Side-chain substitutions in a nanobody against an ArpU family transcriptional regulator

The target is an ArpU family transcriptional regulator: MQQLAFMDIELDKETRRKAEKLLSSYRNLDAIIKTQELEIAPKMTINYEPSESQRGNQFYSDTEQVVMLRERVDFNKLTKEKLHRIYNSLKPIQRQIWDLRYCDGMTDSYVYNELELTDRAYYRLKREMIAIVAEAFCLS

The starting binder is a nanobody (VHH): QLQLVESGGGLVQAGGSMRLSCAASRNINSDIMGWHRQAPGKQRELVAKIDGTTTTYADSVKGRFTISRDNTKNTVYLQMNSLKVEDTAVYYCAAFDFVEAKLYWGQGTQVTVSS

This is the structural model for those sequences.
Amino acid sequence: MQQLAFMDIELDKETRRKAEKLLSSYRNLDAIIKTQELEIAPKMTINYEPSESQRGNQFYSDTEQVVMLRERVDFNKLTKEKLHRIYNSLKPIQRQIWDLRYCDGMTDSYVYNELELTDRAYYRLKREMIAIVAEAFCLS
Amino acid sequence: QLQLVESGGGLVQAGGSMRLSCAASRNINSDIMGWHRQAPGKQRELVAKIDGTTTTYADSVKGRFTISRDNTKNTVYLQMNSLKVEDTAVYYCAAFDFVEAKLYWGQGTQVTVSS
């Protein structure tokens, strides 16, 4: 089998919703990551110099919060990396569908009219995209 | 939304083995699951994580610890062999939900390795 039979893939409602949420998050992830990184930097600077004792639970708790926030940043970067690889693997027309439908929030009918696709061709291409995302993230 | 409950910790002699379990309150097929630990006076550190079938380990535990998951039981395991006193810590289960972009933690289970 050289190619998956994407047009025969029927995803349940929940799996489709999860995949579409991931598609919609793609453009926003840069802003989320940058905002989280700013939160790490100020805390590390402010909490560096402890009192004369250096044994306060306050210092250790703040350091723990920075470590946990850094893990969230790393996971969000991984999410962006996975979505970016999928985006670059798609057909050019599918990247346009992603940009208009999921990043810009346009309706299905707006998108297929803008791209001069029949509704049948549009929904086939869209289903293929959604199936690829669902497979890549093991959405079930 | 996601609850994680660790079990299987306790006291063990150095050189011994122990298996930790983490029960999730929902399907975890799409999540990155992991184990972290925090020794007294130290920062919480990653021990192992599993993303699909891909596993990652801290250098200090490679070859001794094995993470695995059983998605039919919504459960993640950490098999710890050849335990050392420095493995003494509270072990936390973690899950990262890609869809919600949220990191969830369990309450932890104590592992104490005596010499």
């Amino acid at each position: 089998m050289q190619q998956l039979a994407f047009m025969d893939i029927e995803l349940d409602k929940e799996t489709r919703r999860k995949a579409e949420k991931l598609l919609s998050s793609y453009r926003n992830l840069d802003a989320i990551i940058k905002t989280q990184e700013l939160e790490i930097a100020p805390k590390m600077t402010i909490n560096y110099e402890p009192s004369e004792s250096q044994r306060g639970n306050q210092f250790y708790s703040d350091t723990e919060q920075v470590v946990m926030l850094r893990e969230r940043v790393d996971f969000n970067k991984l999410t962006k990396e996975k979505l970016h690889r999928i985006y670059n693997s798609l057909k050019p027309i599918q990247r346009q569908i992603w940009d208009l439908r999921y990043c810009d929030g346009m309706t299905d009918s707006y998108v297929y009219n803008e791209l001069e696709l029949t509704d049948r061709a549009y929904y086939r291409l869209k289903r293929e995209m959604i199936a690829i995302v669902a497979e890549a993230f093991c959405l079930s | 939304q996601l609850q994680l409950v660790e079990s299987g910790g306790g006291l063990v002699q150095a050189g011994g083995s122990m298996r930790l379990s983490c029960a999730a309150s929902r399907n975890i097929n799409s999540d990155i699951m992991g184990w972290h630990r925090q020794a007294p006076g130290k920062q919480r550190e990653l021990v192992a994580k599993i993303d699909g079938t891909t596993t990652t380990y801290a250098d200090s535990v490679k070859g001794r610890f094995t993470i695995s998951r059983d998605n039919t039981k919504n459960t993640v395991y950490l098999q710890m062999n050849s335990l050392k006193v420095e493995d003494t810590a509270v072990y936390y289960c973690a899950a990262f939900d890609f869809v919600e972009a949220k990191l969830y933690w369990g309450q932890g289970t104590q592992v104490t390795v005596s010499s």

Residues are numbered sequentially along each chain, not by an antibody scheme. All structures and binding effects here come from computation, not measurement.

The site is mostly helical. Target residues F75, L78, L22, F137 and L139 offer nonpolar surface, accompanied by the basic R17, K18, K21, R72 and K82. The site also takes in T63, V67, M68 and the acidic E64 and E71.

The starting nanobody meets this surface with its three binding loops, CDR1 to CDR3, and with framework residues. Each variant is built on the incumbent, the best design so far, and compared with it.

F98S+V99K, in CDR3, ranks far worse than the starting design. In the incumbent, binder F98 lies against target L78, T79, K82 and F137, while binder V99 rests on target K18, K21 and L22. The variant has no reliable pose. Serine gives up a large nonpolar ring and lysine brings positive charge toward target lysines, so either could be responsible.

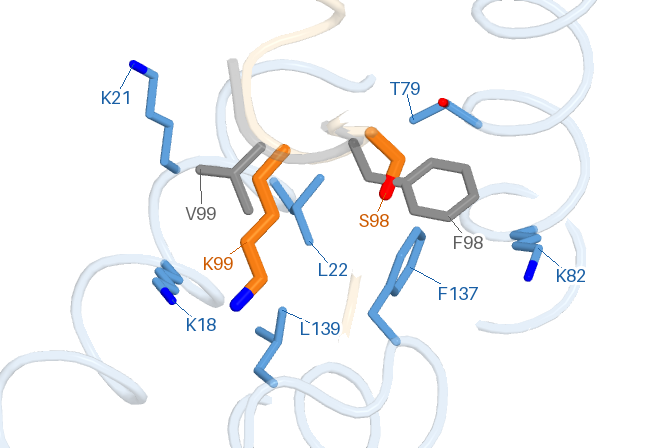
F98S+V99K overlaid on the incumbent's pose, with old side chains gray, new ones orange, and target residues, including K21, K82 and F137, blue. In every panel, a dashed line is a polar contact in that particular model; the description keeps to bonds found in a majority of the models.

V99D is expected to hurt badly. The binder can no longer be placed with confidence, even though an acid might seem a good match for target K18 and K21. Valine probably suits this spot because it covers target L22 and the hydrocarbon stems of those lysines, a job that a short, charged side chain does poorly.

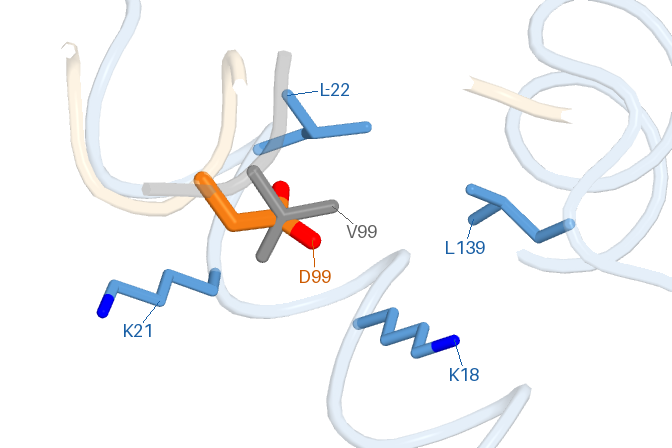
V99D overlaid on the incumbent's pose beside target K18, K21, L22 and L139.

With D51G+F96Y, the modelled interaction gets much weaker. Binder D51, in CDR2, forms a salt bridge with target K82, and binder F96, in CDR3, sits against target F75. Glycine removes the charge and tyrosine adds a hydroxyl to a nonpolar contact. No dependable pose emerges, and this pair alone cannot separate the two effects.

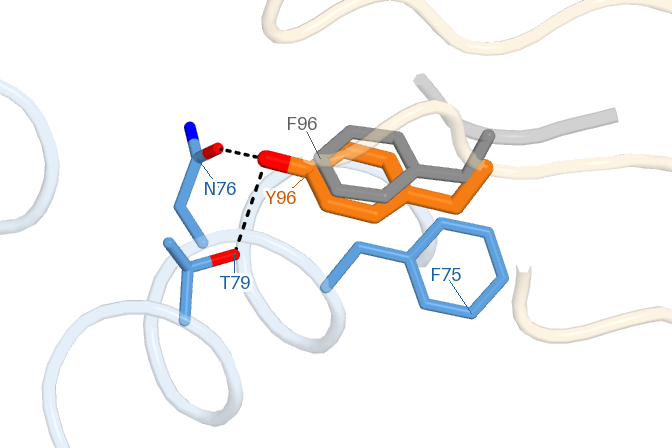
F96Y with target F75, N76 and T79.

D51G on its own also ranks far worse, again without a clear pose. It is therefore enough to account for the previous result, which leaves tyrosine at 96 unjudged. Losing the salt bridge to target K82 is the likely cause, although glycine may also loosen the loop.

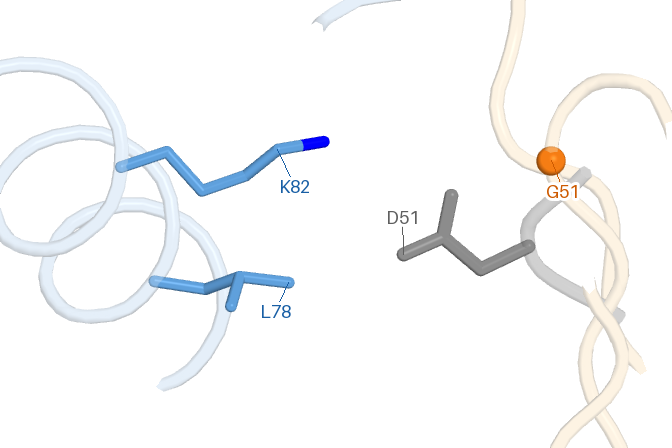
D51G with target L78 and K82.

D51S+A101F is predicted to destabilize the complex greatly. Serine is polar but cannot supply the charge that pairs with target K82. Binder A101, in CDR3, only grazes target N76, and a phenyl ring there may be hard to accommodate. The pose is uncertain, and the lost acid could explain the outcome without any harm from the ring.

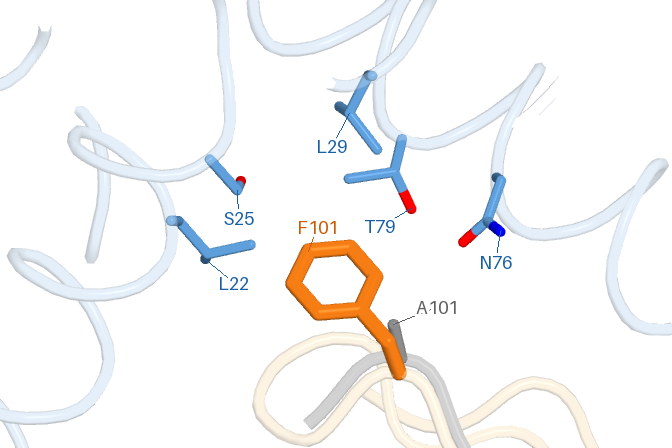
A101F with target L22, S25, L29, N76 and T79.

F96V+V99K makes the modelled interaction far weaker, and the binder's placement is unresolved. Valine at 96 has less reach toward target F75 than phenylalanine does, while lysine at 99 again puts a positive charge where the incumbent touches target K18 and K21. Both are plausible liabilities.

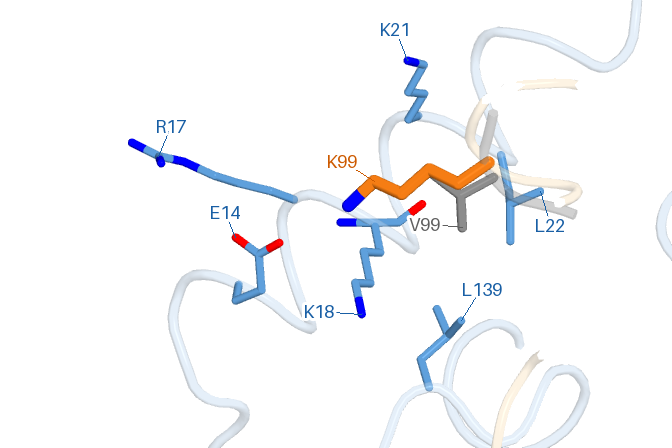
V99K overlaid on the incumbent's pose near target R17, K18, K21 and L22.

V99L+E100L ranks far below the incumbent and yields no trustworthy pose. Leucine keeps binder position 99 nonpolar but changes its size and shape against target K18, K21 and L22. At 100, it removes the acid that forms a salt bridge with target K21. Crowding, lost charge pairing or both could be at work.

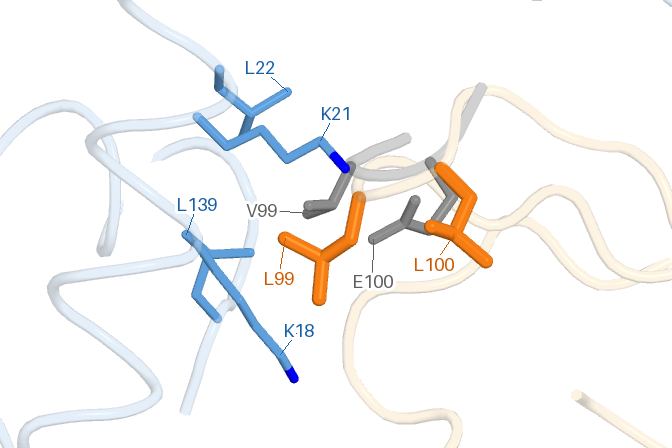
V99L+E100L overlaid on the incumbent's pose beside target K18, K21, L22 and L139.

N29P+E100D is expected to hurt severely. Binder N29, in CDR1, only brushes target C138, but proline restricts the backbone and could reshape that loop. Aspartate at 100 keeps the negative charge on a side chain one carbon shorter, which may not reach target K21 as well. With no reliable pose to inspect, the cause stays open.

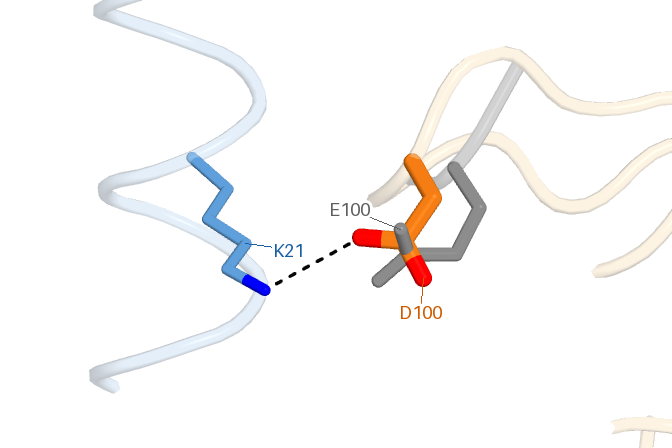
E100D with target K21.

K102E, in CDR3, ranks better and becomes the incumbent. The lysine has no consistent contact with the target, whereas the glutamate forms a salt bridge with target R72. The backbone of binder A101 also gains a hydrogen bond to that arginine, while binder L103 loses its contact with it. Replacing a like charge with an opposite one near R72 probably explains the gain.

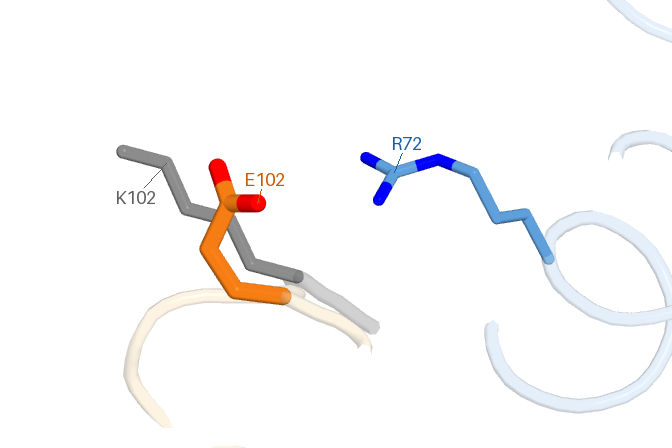
K102E with target R72.

F96M+L103F is predicted to stabilize the complex, and both substitutions join K102E in the incumbent. Methionine at 96 keeps the contact with target F75. At 103, where leucine touches only F75, phenylalanine spreads across target E71, R72 and F75. Elsewhere, binder F98 now reaches F75 too and binder E100 gains a salt bridge with target R17, while framework Q43 leaves target T63. A flexible methionine beside a larger ring may let CDR3 settle more closely, but neither substitution can be credited alone.

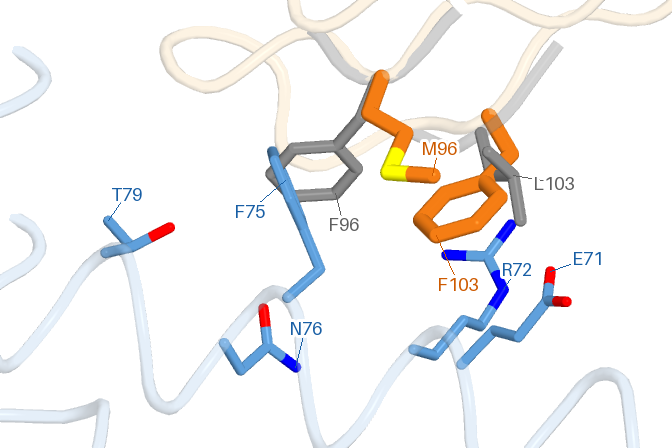
F96M+L103F with target E71, R72, F75, N76 and T79.

With I32L+F103I, the modelled interaction gets stronger, and this pair is carried forward. Binder I32, in CDR1, lies against target F75, whereas leucine there only skims target L78. Isoleucine at 103 keeps the contact with target R72 but gives up E71 and F75, and framework Q43 picks up target V67. Both substituted positions touch less of the target than before, so the contacts do not readily explain the improvement.

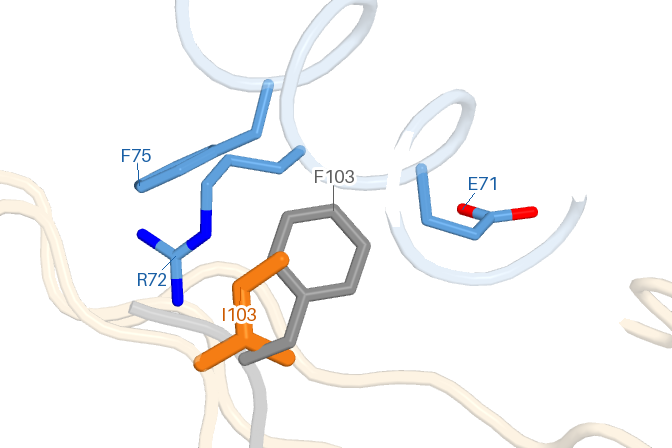
F103I with target E71, R72 and F75.

M96V ranks far worse than the new incumbent. Valine still touches target F75, and the contact that disappears is elsewhere, between binder Q43 and target V67. That hardly accounts for so large a drop. One possibility is that a short side chain branched close to the backbone fits against F75 less well than the longer methionine or phenylalanine.

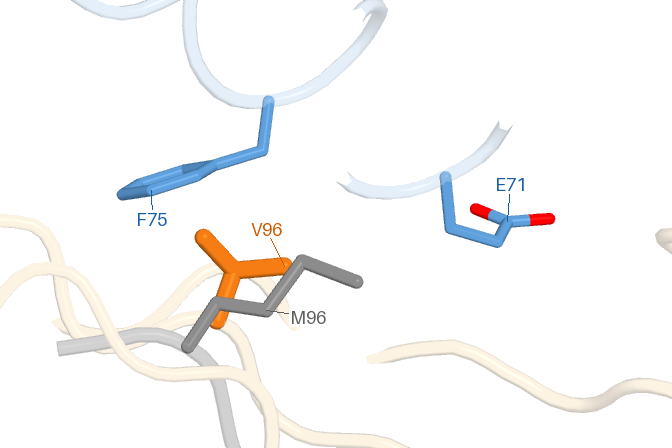
M96V with target E71 and F75.

S30Y, in CDR1, is predicted to destabilize the complex substantially. Serine rests against target L139, and tyrosine keeps that contact while adding one with target K18. The contacts alone do not explain the loss, although the bulky ring may strain the way the loop sits. Touching more of the target does not guarantee a better ranking.

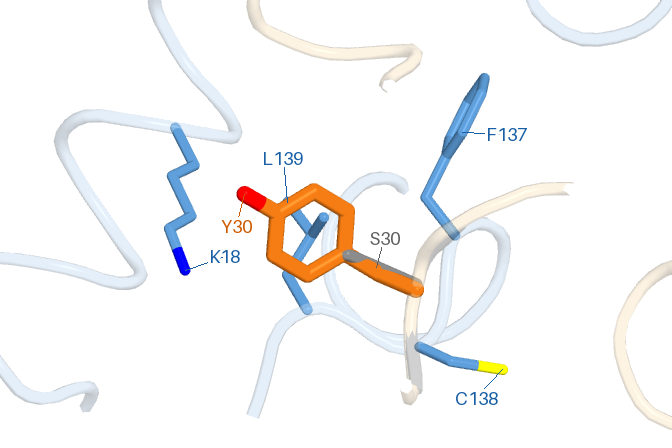
S30Y with target K18, F137, C138 and L139.

F98S+V99K, now made on the current incumbent, is expected to hurt badly here as well. Binder F98 by this point contacts target F75 along with L78, T79, K82 and F137, and binder V99 still covers target K18, K21 and L22. The variant has no well-defined pose, which suggests that the gains elsewhere cannot make up for replacing this nonpolar pair.

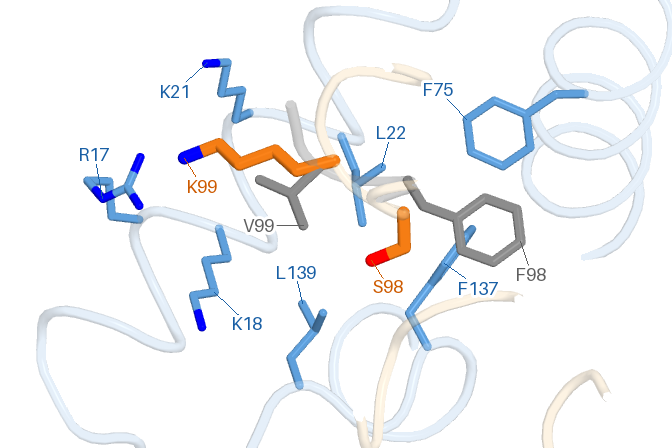
F98S+V99K overlaid on the incumbent's pose near target K18, K21, L22, F75 and F137.

M96V+V99Q leaves the modelled interaction much weaker. Valine shortens the side chain facing target F75, and glutamine puts a longer, polar one against target K18, K21 and L22. M96V alone already ranks far worse, so glutamine's share is uncertain. This time the pose also becomes unreliable, which hints at an added cost from position 99.

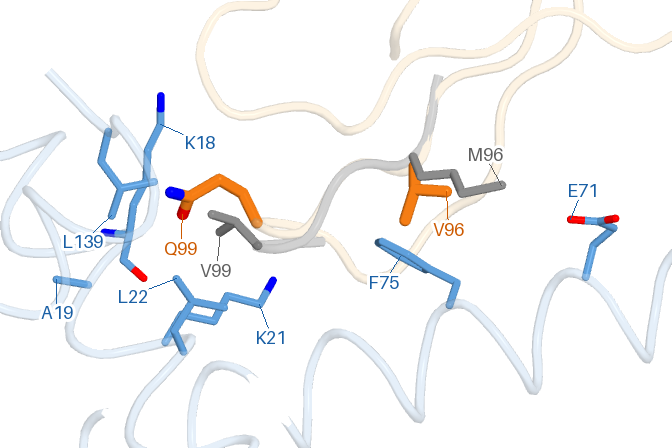
M96V+V99Q overlaid on the incumbent's pose with target K18, K21, L22, E71 and F75.

The best design overall carries I32L+F96M+K102E+L103I relative to the start. It ranks far better than the starting nanobody, and its interface is predicted with confidence.

Its sequence is: QLQLVESGGGLVQAGGSMRLSCAASRNINSDLMGWHRQAPGKQRELVAKIDGTTTTYADSVKGRFTISRDNTKNTVYLQMNSLKVEDTAVYYCAAMDFVEAEIYWGQGTQVTVSS

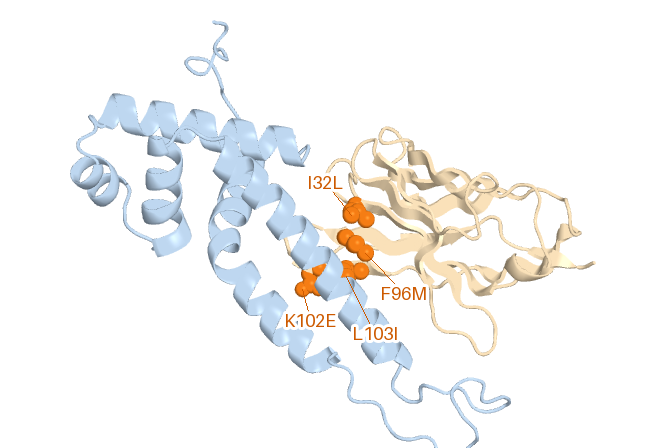
The whole final complex, with the target pale blue, the binder pale orange and the side chains that differ from the start as orange spheres.

Against this target, the predictions favor a nonpolar center in CDR3, flanked by acids that meet the target's basic residues. The center has methionine at binder 96 against target F75, phenylalanine at 98 across target F75, L78, T79, K82 and F137, and a compact valine at 99 on target K18, K21 and L22. Around it, binder D51 pairs with target K82, E100 with K21, and E102 with R72. Single substitutions support the choices at 51, 96, 99 and 102, whereas the case for F98 and E100 rests on their contacts and on paired changes. Binder L32 and I103 are likewise favored only as a pair.

Beyond that center, the favored design keeps a small serine at binder 30 beside target L139, and its framework residues H36, R44 and W105 meet target E71, E64 and M68, respectively. The predictions argue against removing the acid at 51, placing a charge at 99, shortening 96 to valine, putting tyrosine at 30, or leaving a lysine at 102 where glutamate can pair with target R72.